Biochemist: We start with an antibody Fv against the bacterial addiction module toxin RelE.

The target sequence is: MSYRIIPADNFSRELKRLTKKYPSLKEEIKEISNILLNKPKTGTPIGHGCYKVRLSTPDKPGGKSKGFRLITYIVSKKEIIFLLSIYDKSEVSTLKDWEIKLIIKELDNIIV

The starting design is: VH: QVQLQESGPGLVKPSETLSLTCTVSGFIPRDDEDHWVRQAPGKGLEWLGVIDEDQFEDYNTPFTSRLTISVDTSKNQFSLKLSSVTAADTAVYYCARGRWDTFEHWGQGTLVTVSS VL: EIVLTQSPDFQSVTPKEKVTITCRASQSVVFSFHWYQQKPDQSPKLLIKHNSFLFSGIPSRFSGSGSGTDFTLTINSLEAEDAATYYCQQEFILETTFGQGTKLEIK

A model of the two together, with the target as the first chain:
């Protein structure tokens, strides 16, 4: 049995906006998704089963430190990787703990 | 409940433009995308393109030169125009509303025949 | 550009049998994979979302499995009303592809 990726509504909304501005982000998301399917706990742990992954894209100068942040939530018992949020680091300094918890709360319907 | 209804001419002559409208009724739309999908007689489903609330549009590659999708948010309508049609464009045309990555709502479909 | 190839194209089936339909992707499907049912003269209906989650109102005899490039729809005890054409779908950021369809008919 292998992991599957499920984008949260919040992530999908954010990604749609960002890919309009940065078209090459679409390929970066595809690449990181393949990595996550093989290594679900990729990135820096940030608590609550969540990880932060740093991404960059040719359409946005400044390497990974100034690129994007992807927040994942791993439900190991169900072998699900939720994509919770993606944001442009130049627009958002960091995602707060309560914001992450709120996004996770809206996933309860999917986990059932 | 969200309901979608296709409307437009059922017969179009070769080389002319096929024009259809989808009217959406029911709940006030969320951040859904509006799609056109067609099905030639006896064939499978073929995705044509999408438009969203910000009028961002994207088209299936074979149709990029012939297809235009537009939206009128004041009337809850979105439209399809397919130019330079041939008999190969004869199909049932569906409008569908996706919630991100799934097509949960489909219209009844309308048959458009391309014939002289 | 992902191509989805279903097998079989057509199958004549008997009620109460277990039926298996496969869908193979030309590239790994990493985001969204779904199944639709289309009965004769009807529009398609969502059947299974995200590989294996039954959509609301769908009977439990339907199940989905698979990941990567190989996906399976199973009907564990076919009912006469399940005579339909079944389509797999993948989507990645507003780009969508359907399989060519698998038609099930009752013997």
């Amino acid at each position: 049995m292998s992991y599957r990726i499920i984008p949260a509504d919040n992530f999908s909304r954010e990604l749609k906006r960002l890919t309009k501005k940065y078209p090459s982000l679409k390929e970066e998301i595809k690449e990181i998704s393949n990595i996550l399917l093989n290594k679900p706990k990729t990135g820096t742990p940030i608590g609550h089963g969540c990880y932060k992954v740093r991404l960059s894209t040719p359409d946005k100068p400044g390497g990974k430190s100034k690129g994007f942040r992807l927040i994942t939530y791993i439900v190991s018992k169900k072998e699900i990787i939720f994509l919770l949020s993606i944001y442009d680091k130049s627009e958002v300094s960091t995602l707060k703990d309560w914001e992450i918890k709120l996004i996770i709360k809206e996933l309860d319907n999917i986990i059932v | 409940q969200v309901q979608l209804q296709e409307s437009g001419p059922g017969l179009v002559k070769p080389s002319e433009t096929l024009s259809l409208t989808c009217t959406v009724s029911g709940f006030i739309p969320r951040d859904d995308e509006d799609h056109w999908v067609r099905q030639a007689p006896g064939k499978g489903l073929e995705w044509l393109g999408v438009i969203d609330e910000d009028q961002f549009e994207d088209y299936n590659t074979p149709f990029t030169s012939r297809l235009t999708i537009s939206v009128d948010t004041s009337k809850n309508q979105f439209s399809l125009k397919l130019s330079s049609v041939t008999a190969a464009d004869t199909a049932v045309y569906y409008c569908a509303r996706g919630r991100w990555d799934t097509f949960e709502h489909w219209g009844q479909g309308t048959l458009v025949t391309v014939s002289s | 550009e992902i191509v989805l190839t279903q097998s079989p194209d057509f199958q004549s089936v008997t009620p109460k049998e277990k039926v298996t339909i496969t869908c193979r992707a030309s590239q790994s499907v990493v985001f969204s994979f779904h199944w639709y049912q289309q009965k004769p003269d009807q529009s398609p209906k969502l059947l299974i979302k995200h590989n294996s989650f039954l959509f609301s109102g769908i009977p439990s005899r339907f199940s989905g499995s698979g990941s990567g490039t190989d996906f399976t729809l199973t009907i564990n005890s076919l009912e006469a009303e399940d005579a339909a054409t079944y389509y797999c779908q993948q989507e990645f950021i507003l780009e969508t592809t359907f399989g060519q369809g698998t038609k099930l008919e009752i013997k």

How does it sit?

Structural biologist: All structures and outcomes here are computed rather than measured, with each effect drawn from a comparison of predicted interfaces. Numbering is sequential along each chain.

The heavy chain meets a charged helix, forming salt bridges with target Asp9, Arg13, Lys16 and Lys20. The light chain covers a more hydrophobic patch, where light-chain Phe31 nestles among target Ile5, Pro7, Phe11, Ile29 and Leu83.

Biochemist: What happens with heavy-chain Asp54Glu and light-chain Val30Arg? The aspartate pairs with target Lys20, and the valine rests on target Ser33 and Leu37.

Structural biologist: The pair is predicted to impair binding. The glutamate only grazes Lys20, while the arginine hydrogen-bonds to target Asn34 but lies near positively charged target Lys30. Salt bridges to target Lys20 and Lys26 disappear, which may explain the cost.

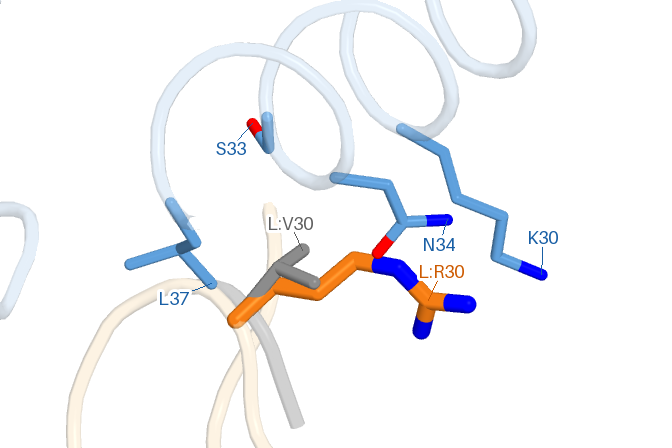
Light-chain Val30Arg beside target Lys30, Ser33, Asn34 and Leu37, with the old side chain gray, the new one orange and target residues blue. Here and below, any dashes link polar atoms that lie close in one sampled model; the text follows the consensus of the predictions, so the two can differ.

Biochemist: What about light-chain Val30Trp and Glu95Asp, replacing that valine and a glutamate paired with target Lys26?

Structural biologist: They are predicted to destabilize the complex. The tryptophan lies against target Lys30, Ser33 and Asn34, leaving Leu37. The aspartate makes no lasting contact, plausibly because it is too short to reach Lys26.

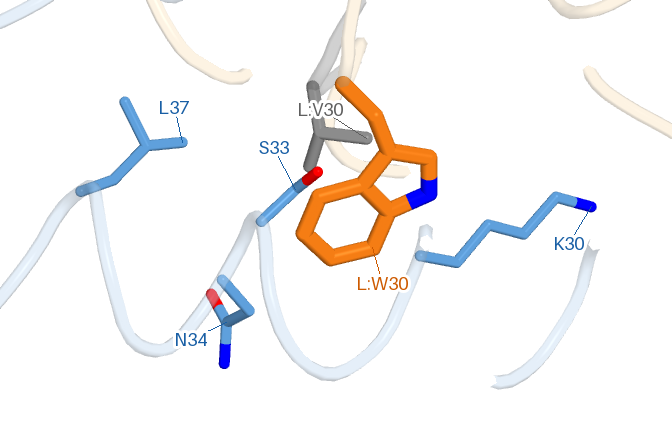
Light-chain Val30Trp with target Lys30, Ser33, Asn34 and Leu37.

Biochemist: And heavy-chain Trp100Phe with light-chain Ile93Leu?

Structural biologist: The tryptophan hydrogen-bonds to target Asp9 and covers Ser12, Arg13 and Lys16; the isoleucine touches target Leu15 and Lys26. Predicted binding is about the same, so the starting design remains the running best. Each position loses a hydrogen bond but keeps most of its packing, which may be enough.

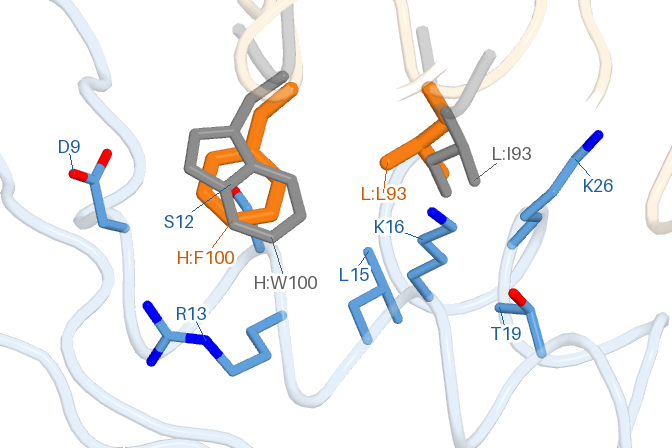
Heavy-chain Trp100Phe and light-chain Ile93Leu with target Asp9, Ser12, Arg13, Leu15 and Lys26.

Biochemist: How do heavy-chain Arg99Asn and Asp101Tyr fare? The arginine forms a salt bridge with target Asp9, and the aspartate brushes target Pro7.

Structural biologist: This design is predicted to impair binding. The asparagine hydrogen-bonds to Asp9, and the tyrosine finds no steady partner. Trading a charge pair for a neutral bond is a plausible cost, though either change could contribute.

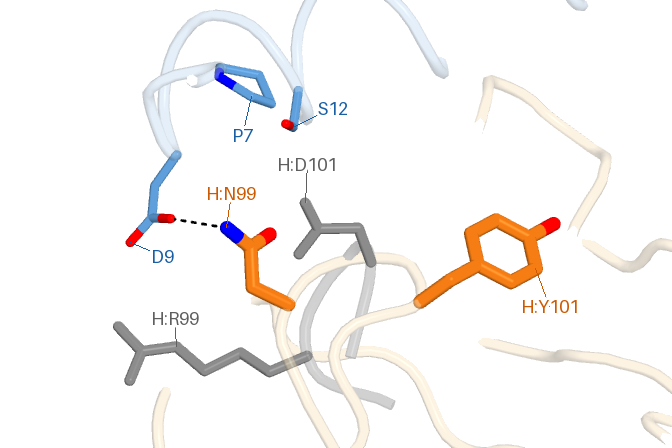
Heavy-chain Arg99Asn and Asp101Tyr with target Pro7, Asp9 and Ser12.

Biochemist: What of heavy-chain Asp58Glu with light-chain Leu94Phe? The aspartate has no stable contact, and the leucine leans on target Lys16.

Structural biologist: Together they are predicted to stabilize the complex, and both enter the running best. The glutamate just reaches target Lys26, while the phenylalanine stays on Lys16. A longer acid near one lysine and a broader surface against the other could each help.

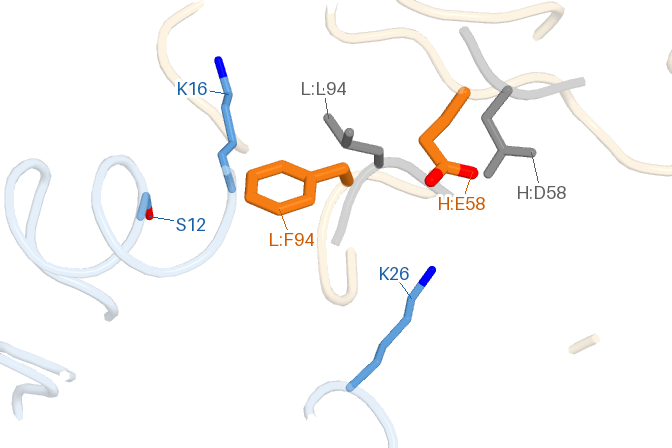
Light-chain Leu94Phe and heavy-chain Asp58Glu with target Ser12, Lys16 and Lys26.

Biochemist: And heavy-chain Glu33His with light-chain Val30Arg? The glutamate pairs with target Lys16, and the valine still touches target Ser33 and Leu37.

Structural biologist: This combination is predicted to improve binding, so both are carried forward. The histidine only skims Lys16, and the arginine again bonds to target Asn34. Light-chain Lys49 and His50 gain contacts with target Ile110, perhaps the source of the benefit. The same arginine appeared in a losing design, so its companion change or the altered background seems to matter.

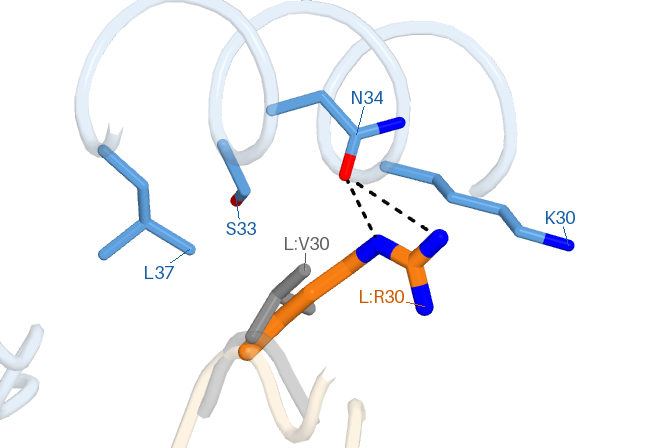
Light-chain Val30Arg with target Lys30, Ser33, Asn34 and Leu37.

Biochemist: What do heavy-chain Trp100Gly and light-chain Phe53Ile do? The tryptophan contacts target Asp9, Ser12 and Arg13, and the phenylalanine target Arg4 and Ile111.

Structural biologist: They are predicted to destabilize the complex. Glycine keeps no steady contact, and isoleucine makes only glancing ones with target Arg4 and Ile110. Removing both rings probably sacrifices too much packing.

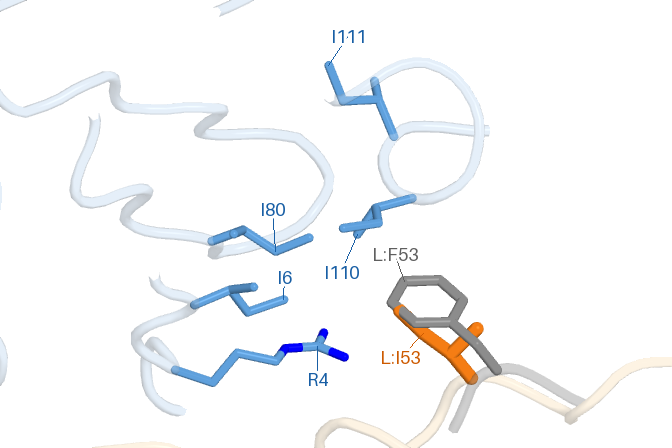
Light-chain Phe53Ile with target Arg4, Ile6, Ile80, Ile110 and Ile111.

Biochemist: How about light-chain His50Met and Phe94Val?

Structural biologist: The histidine sits against target Ile6 and Ile110, with a backbone hydrogen bond to target Arg4; the phenylalanine covers target Leu15 and Lys16. The changes are predicted to impair binding severely. Methionine keeps Arg4 and Ile6 but loses Ile110, and valine loses its hold altogether. Weakening two separate patches may explain the size of the drop.

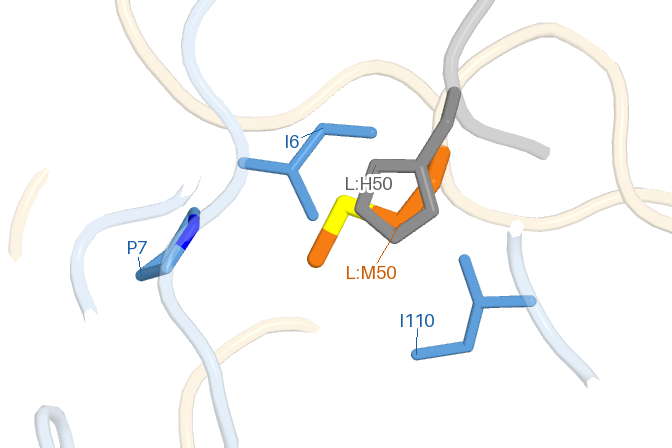
Light-chain His50Met with target Ile6, Pro7 and Ile110.

Biochemist: And heavy-chain Trp100Glu with light-chain Gln27Tyr? The tryptophan bonds to target Asp9, while the glutamine grazes target Lys30.

Structural biologist: These are predicted to destabilize the complex greatly. No reliable binding arrangement emerges, so there are no new contacts to interpret. Repulsion between the glutamate and Asp9 is conceivable, but only a guess.

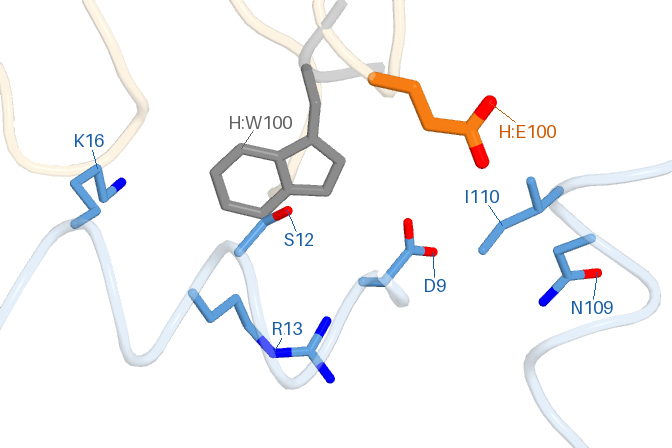
Heavy-chain Trp100Glu laid onto the earlier design's pose, near target Asp9, Ser12, Arg13 and Lys16.

Biochemist: What does light-chain His50Leu do alone, given the histidine's contacts with target Arg4, Ile6 and Ile110?

Structural biologist: It is predicted to impair binding. Like methionine, leucine retains Arg4 and Ile6 but not Ile110, and light-chain Lys49 loses its bond to that residue's backbone. The flat, polar ring may support this corner in a way neither nonpolar replacement can.

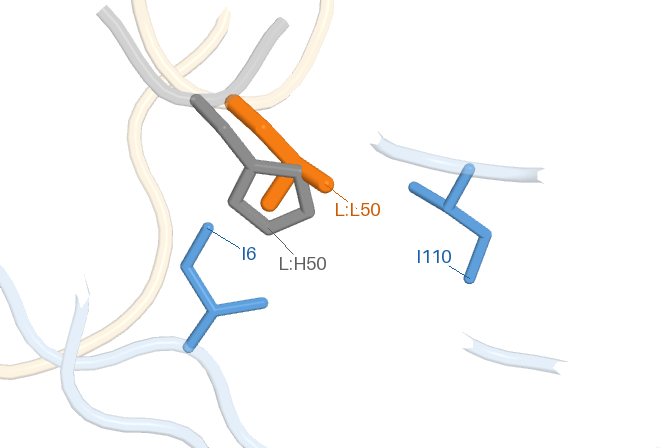
Light-chain His50Leu with target Ile6 and Ile110.

Biochemist: What about heavy-chain Trp100Asn with light-chain Val29Leu? The tryptophan meets target Asp9, Ser12 and Arg13, and the valine just reaches target Leu37.

Structural biologist: Predicted binding is essentially unchanged, and neither is kept. The leucine remains marginal, while the asparagine hydrogen-bonds to Ser12. That bond, with others gained elsewhere, may offset the lost ring.

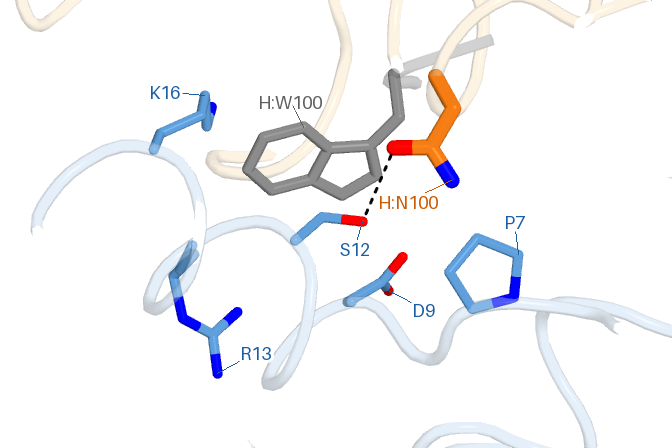
Heavy-chain Trp100Asn with target Pro7, Asp9, Ser12, Arg13 and Lys16.

Biochemist: And heavy-chain Arg30Trp with light-chain Phe94Tyr? This arginine lies near the like charge of target Arg13, and the phenylalanine rests on target Leu15 and Lys16.

Structural biologist: The pair is predicted to impair binding sharply. The antibody cannot be placed with confidence, so contacts offer no explanation. Either the tryptophan's bulk or the tyrosine's hydroxyl might be hard to accommodate.

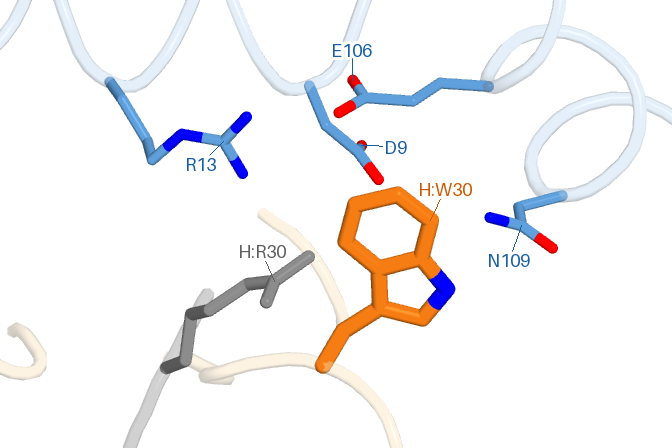
Heavy-chain Arg30Trp laid onto the earlier design's pose, near target Asp9, Arg13, Glu106 and Asn109.

Biochemist: How does light-chain Ser52Asp fare? The serine hydrogen-bonds to target Arg4.

Structural biologist: It is predicted to stabilize the complex and joins the running best. The hydrogen bond becomes a salt bridge while other contacts hold. This change stands alone, so the gain is its own, most likely from giving the arginine an opposite charge.

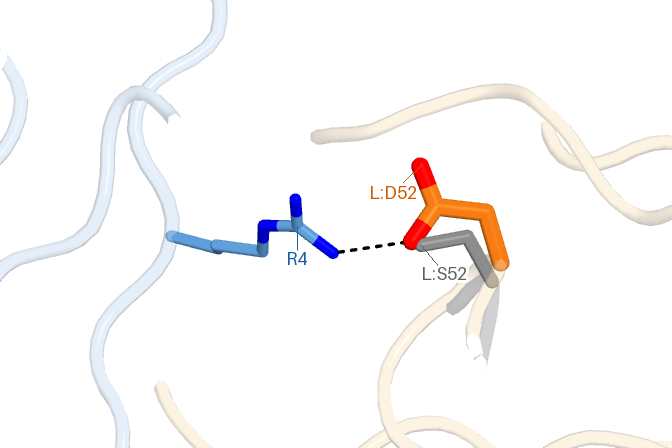
Light-chain Ser52Asp with target Arg4.

Biochemist: What of heavy-chain Phe56Val and light-chain Phe92Asp? The first ring lies on target Lys16, the second on target Ile29 and Lys30.

Structural biologist: They are predicted to destabilize the complex. The valine touches target Lys16 and Lys20, and the aspartate forms a salt bridge with Lys30 but leaves Ile29. Light-chain Phe31 also loses target Phe11 and Leu83. The new charge pair apparently cannot repay the lost hydrophobic packing.

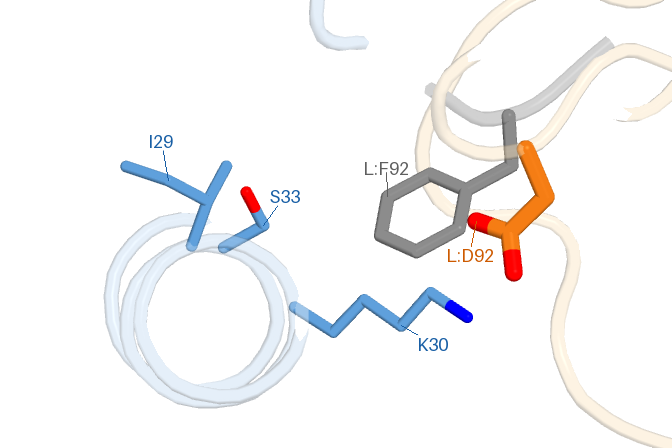
Light-chain Phe92Asp with target Ile29, Lys30 and Ser33.

Biochemist: And heavy-chain Asp32Arg, where the aspartate has no steady target contact?

Structural biologist: Predicted binding hardly moves, so the running best stands. The arginine finds no partner either, probably why reversing the charge matters so little.

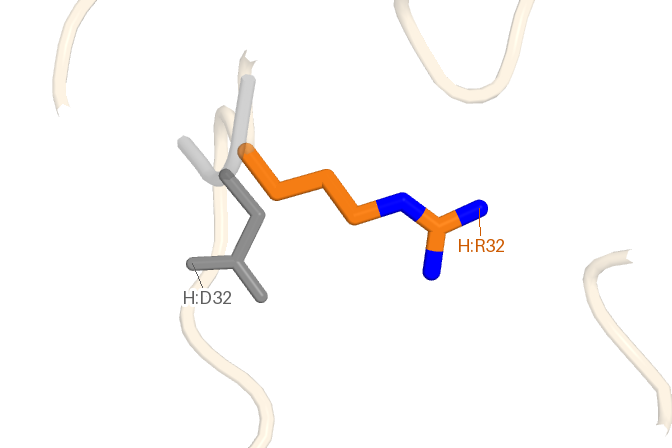
Heavy-chain Asp32Arg, with no target residue close enough to draw.

Biochemist: What happens with heavy-chain Arg99Val and light-chain Ser32Pro? The arginine pairs with target Asp9 and touches target Ile110; the serine has no lasting contact.

Structural biologist: This design is predicted to impair binding. The antibody shifts, with the valine brushing target Ser12 and the proline against target Pro7. Salt bridges to target Asp9 and Arg13 vanish, although one forms to target Lys16. Both designs lacking this arginine suffer, suggesting its charge matters, but neither isolates it.

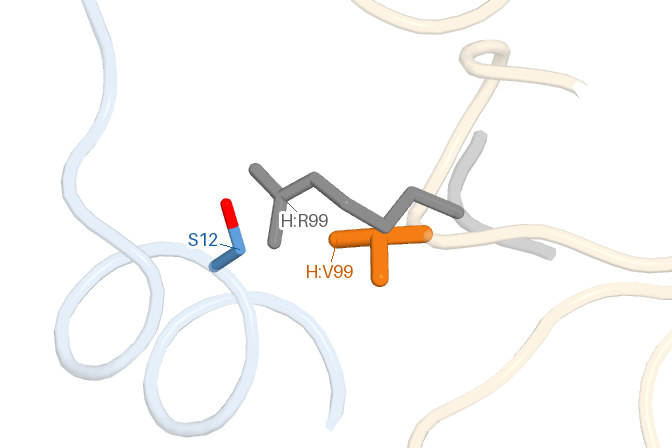
Heavy-chain Arg99Val near target Ser12, with the old binder laid onto the new pose.

Biochemist: How about heavy-chain Asp32Arg and Phe56Val together? The aspartate lacks a target partner, and the ring lies on target Lys16.

Structural biologist: The combination is predicted to destabilize the complex. The arginine stays unengaged, and the valine only skims target Lys20. Since Asp32Arg alone is neutral, Phe56Val is the likely cause, presumably because valine offers less packing surface.

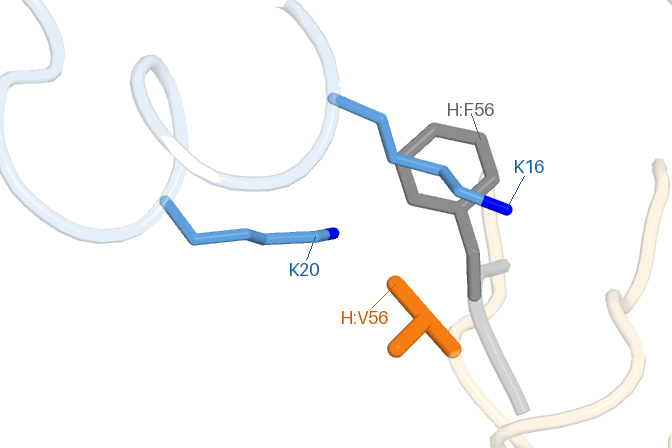
Heavy-chain Phe56Val with target Lys16 and Lys20.

Biochemist: And light-chain Arg30Tyr with Phe92Thr? The arginine contacts target Lys30, Ser33 and Asn34, and the phenylalanine target Ile29 and Lys30.

Structural biologist: They are predicted to impair binding. The tyrosine lies along target Ser33, Asn34 and Leu37 without the hydrogen bond to Asn34, and the threonine keeps Lys30 but loses Ile29. Either loss could be responsible.

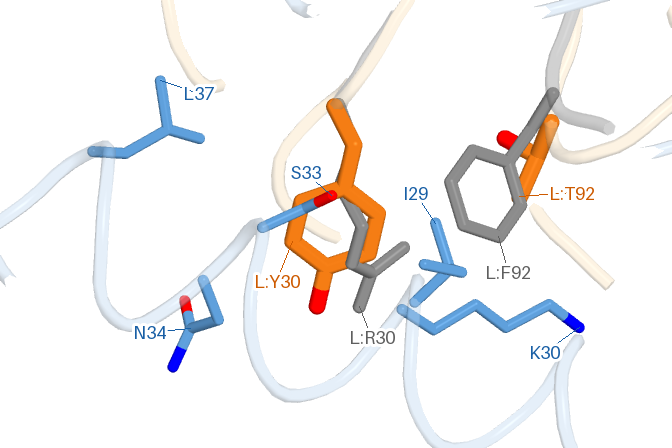
Light-chain Arg30Tyr and Phe92Thr with target Ile29, Lys30, Ser33, Asn34 and Leu37.

Biochemist: Which design is best overall?

Structural biologist: The one carrying heavy-chain Glu33His and Asp58Glu with light-chain Val30Arg, Ser52Asp and Leu94Phe. Together these are predicted to improve binding greatly over the start, and the interface is modelled with confidence.

Its sequence is: VH: QVQLQESGPGLVKPSETLSLTCTVSGFIPRDDHDHWVRQAPGKGLEWLGVIDEDQFEEYNTPFTSRLTISVDTSKNQFSLKLSSVTAADTAVYYCARGRWDTFEHWGQGTLVTVSS VL: EIVLTQSPDFQSVTPKEKVTITCRASQSVRFSFHWYQQKPDQSPKLLIKHNDFLFSGIPSRFSGSGSGTDFTLTINSLEAEDAATYYCQQEFIFETTFGQGTKLEIK

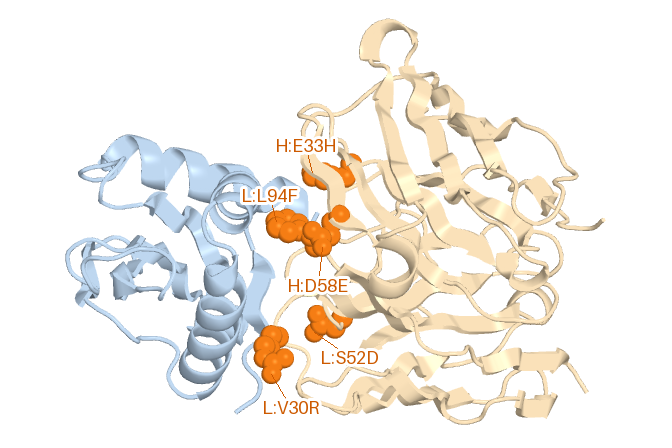
The whole final complex, with the target pale blue, the binder pale orange and side chains that differ from the start as orange spheres.

Biochemist: So what does this target want from a binder?

Structural biologist: The predictions favor aromatic packing surrounded by complementary charges. In the best design, light-chain Phe31 covers target Ile5, Pro7, Phe11 and Leu83, light-chain Phe92 meets target Ile29, and light-chain Phe94 and heavy-chain Phe56 both press on target Lys16. Light-chain Lys49, His50 and Phe53 hold the target's C-terminal end, with histidine preferred to leucine at position 50.

Among the charges, the clearest preference is for an acid at light-chain 52, facing target Arg4. Heavy-chain Asp31, Asp52 and Glu58 pair with target Arg13, Lys16 and Lys26 respectively, and heavy-chain Arg99 with target Asp9. Heavy-chain His33 and light-chain Arg30, favored as a pair, hydrogen-bond to target Lys16 and Asn34.

The predictions argue against shrinking the contacting phenylalanines or removing heavy-chain Arg99, though that evidence comes from paired changes. Heavy-chain 100 tolerates phenylalanine or asparagine, which keep some contact, whereas designs with glycine or glutamate there, or tyrosine at light-chain 94, fare poorly. Overall, they favor adding a salt bridge where it costs no existing packing.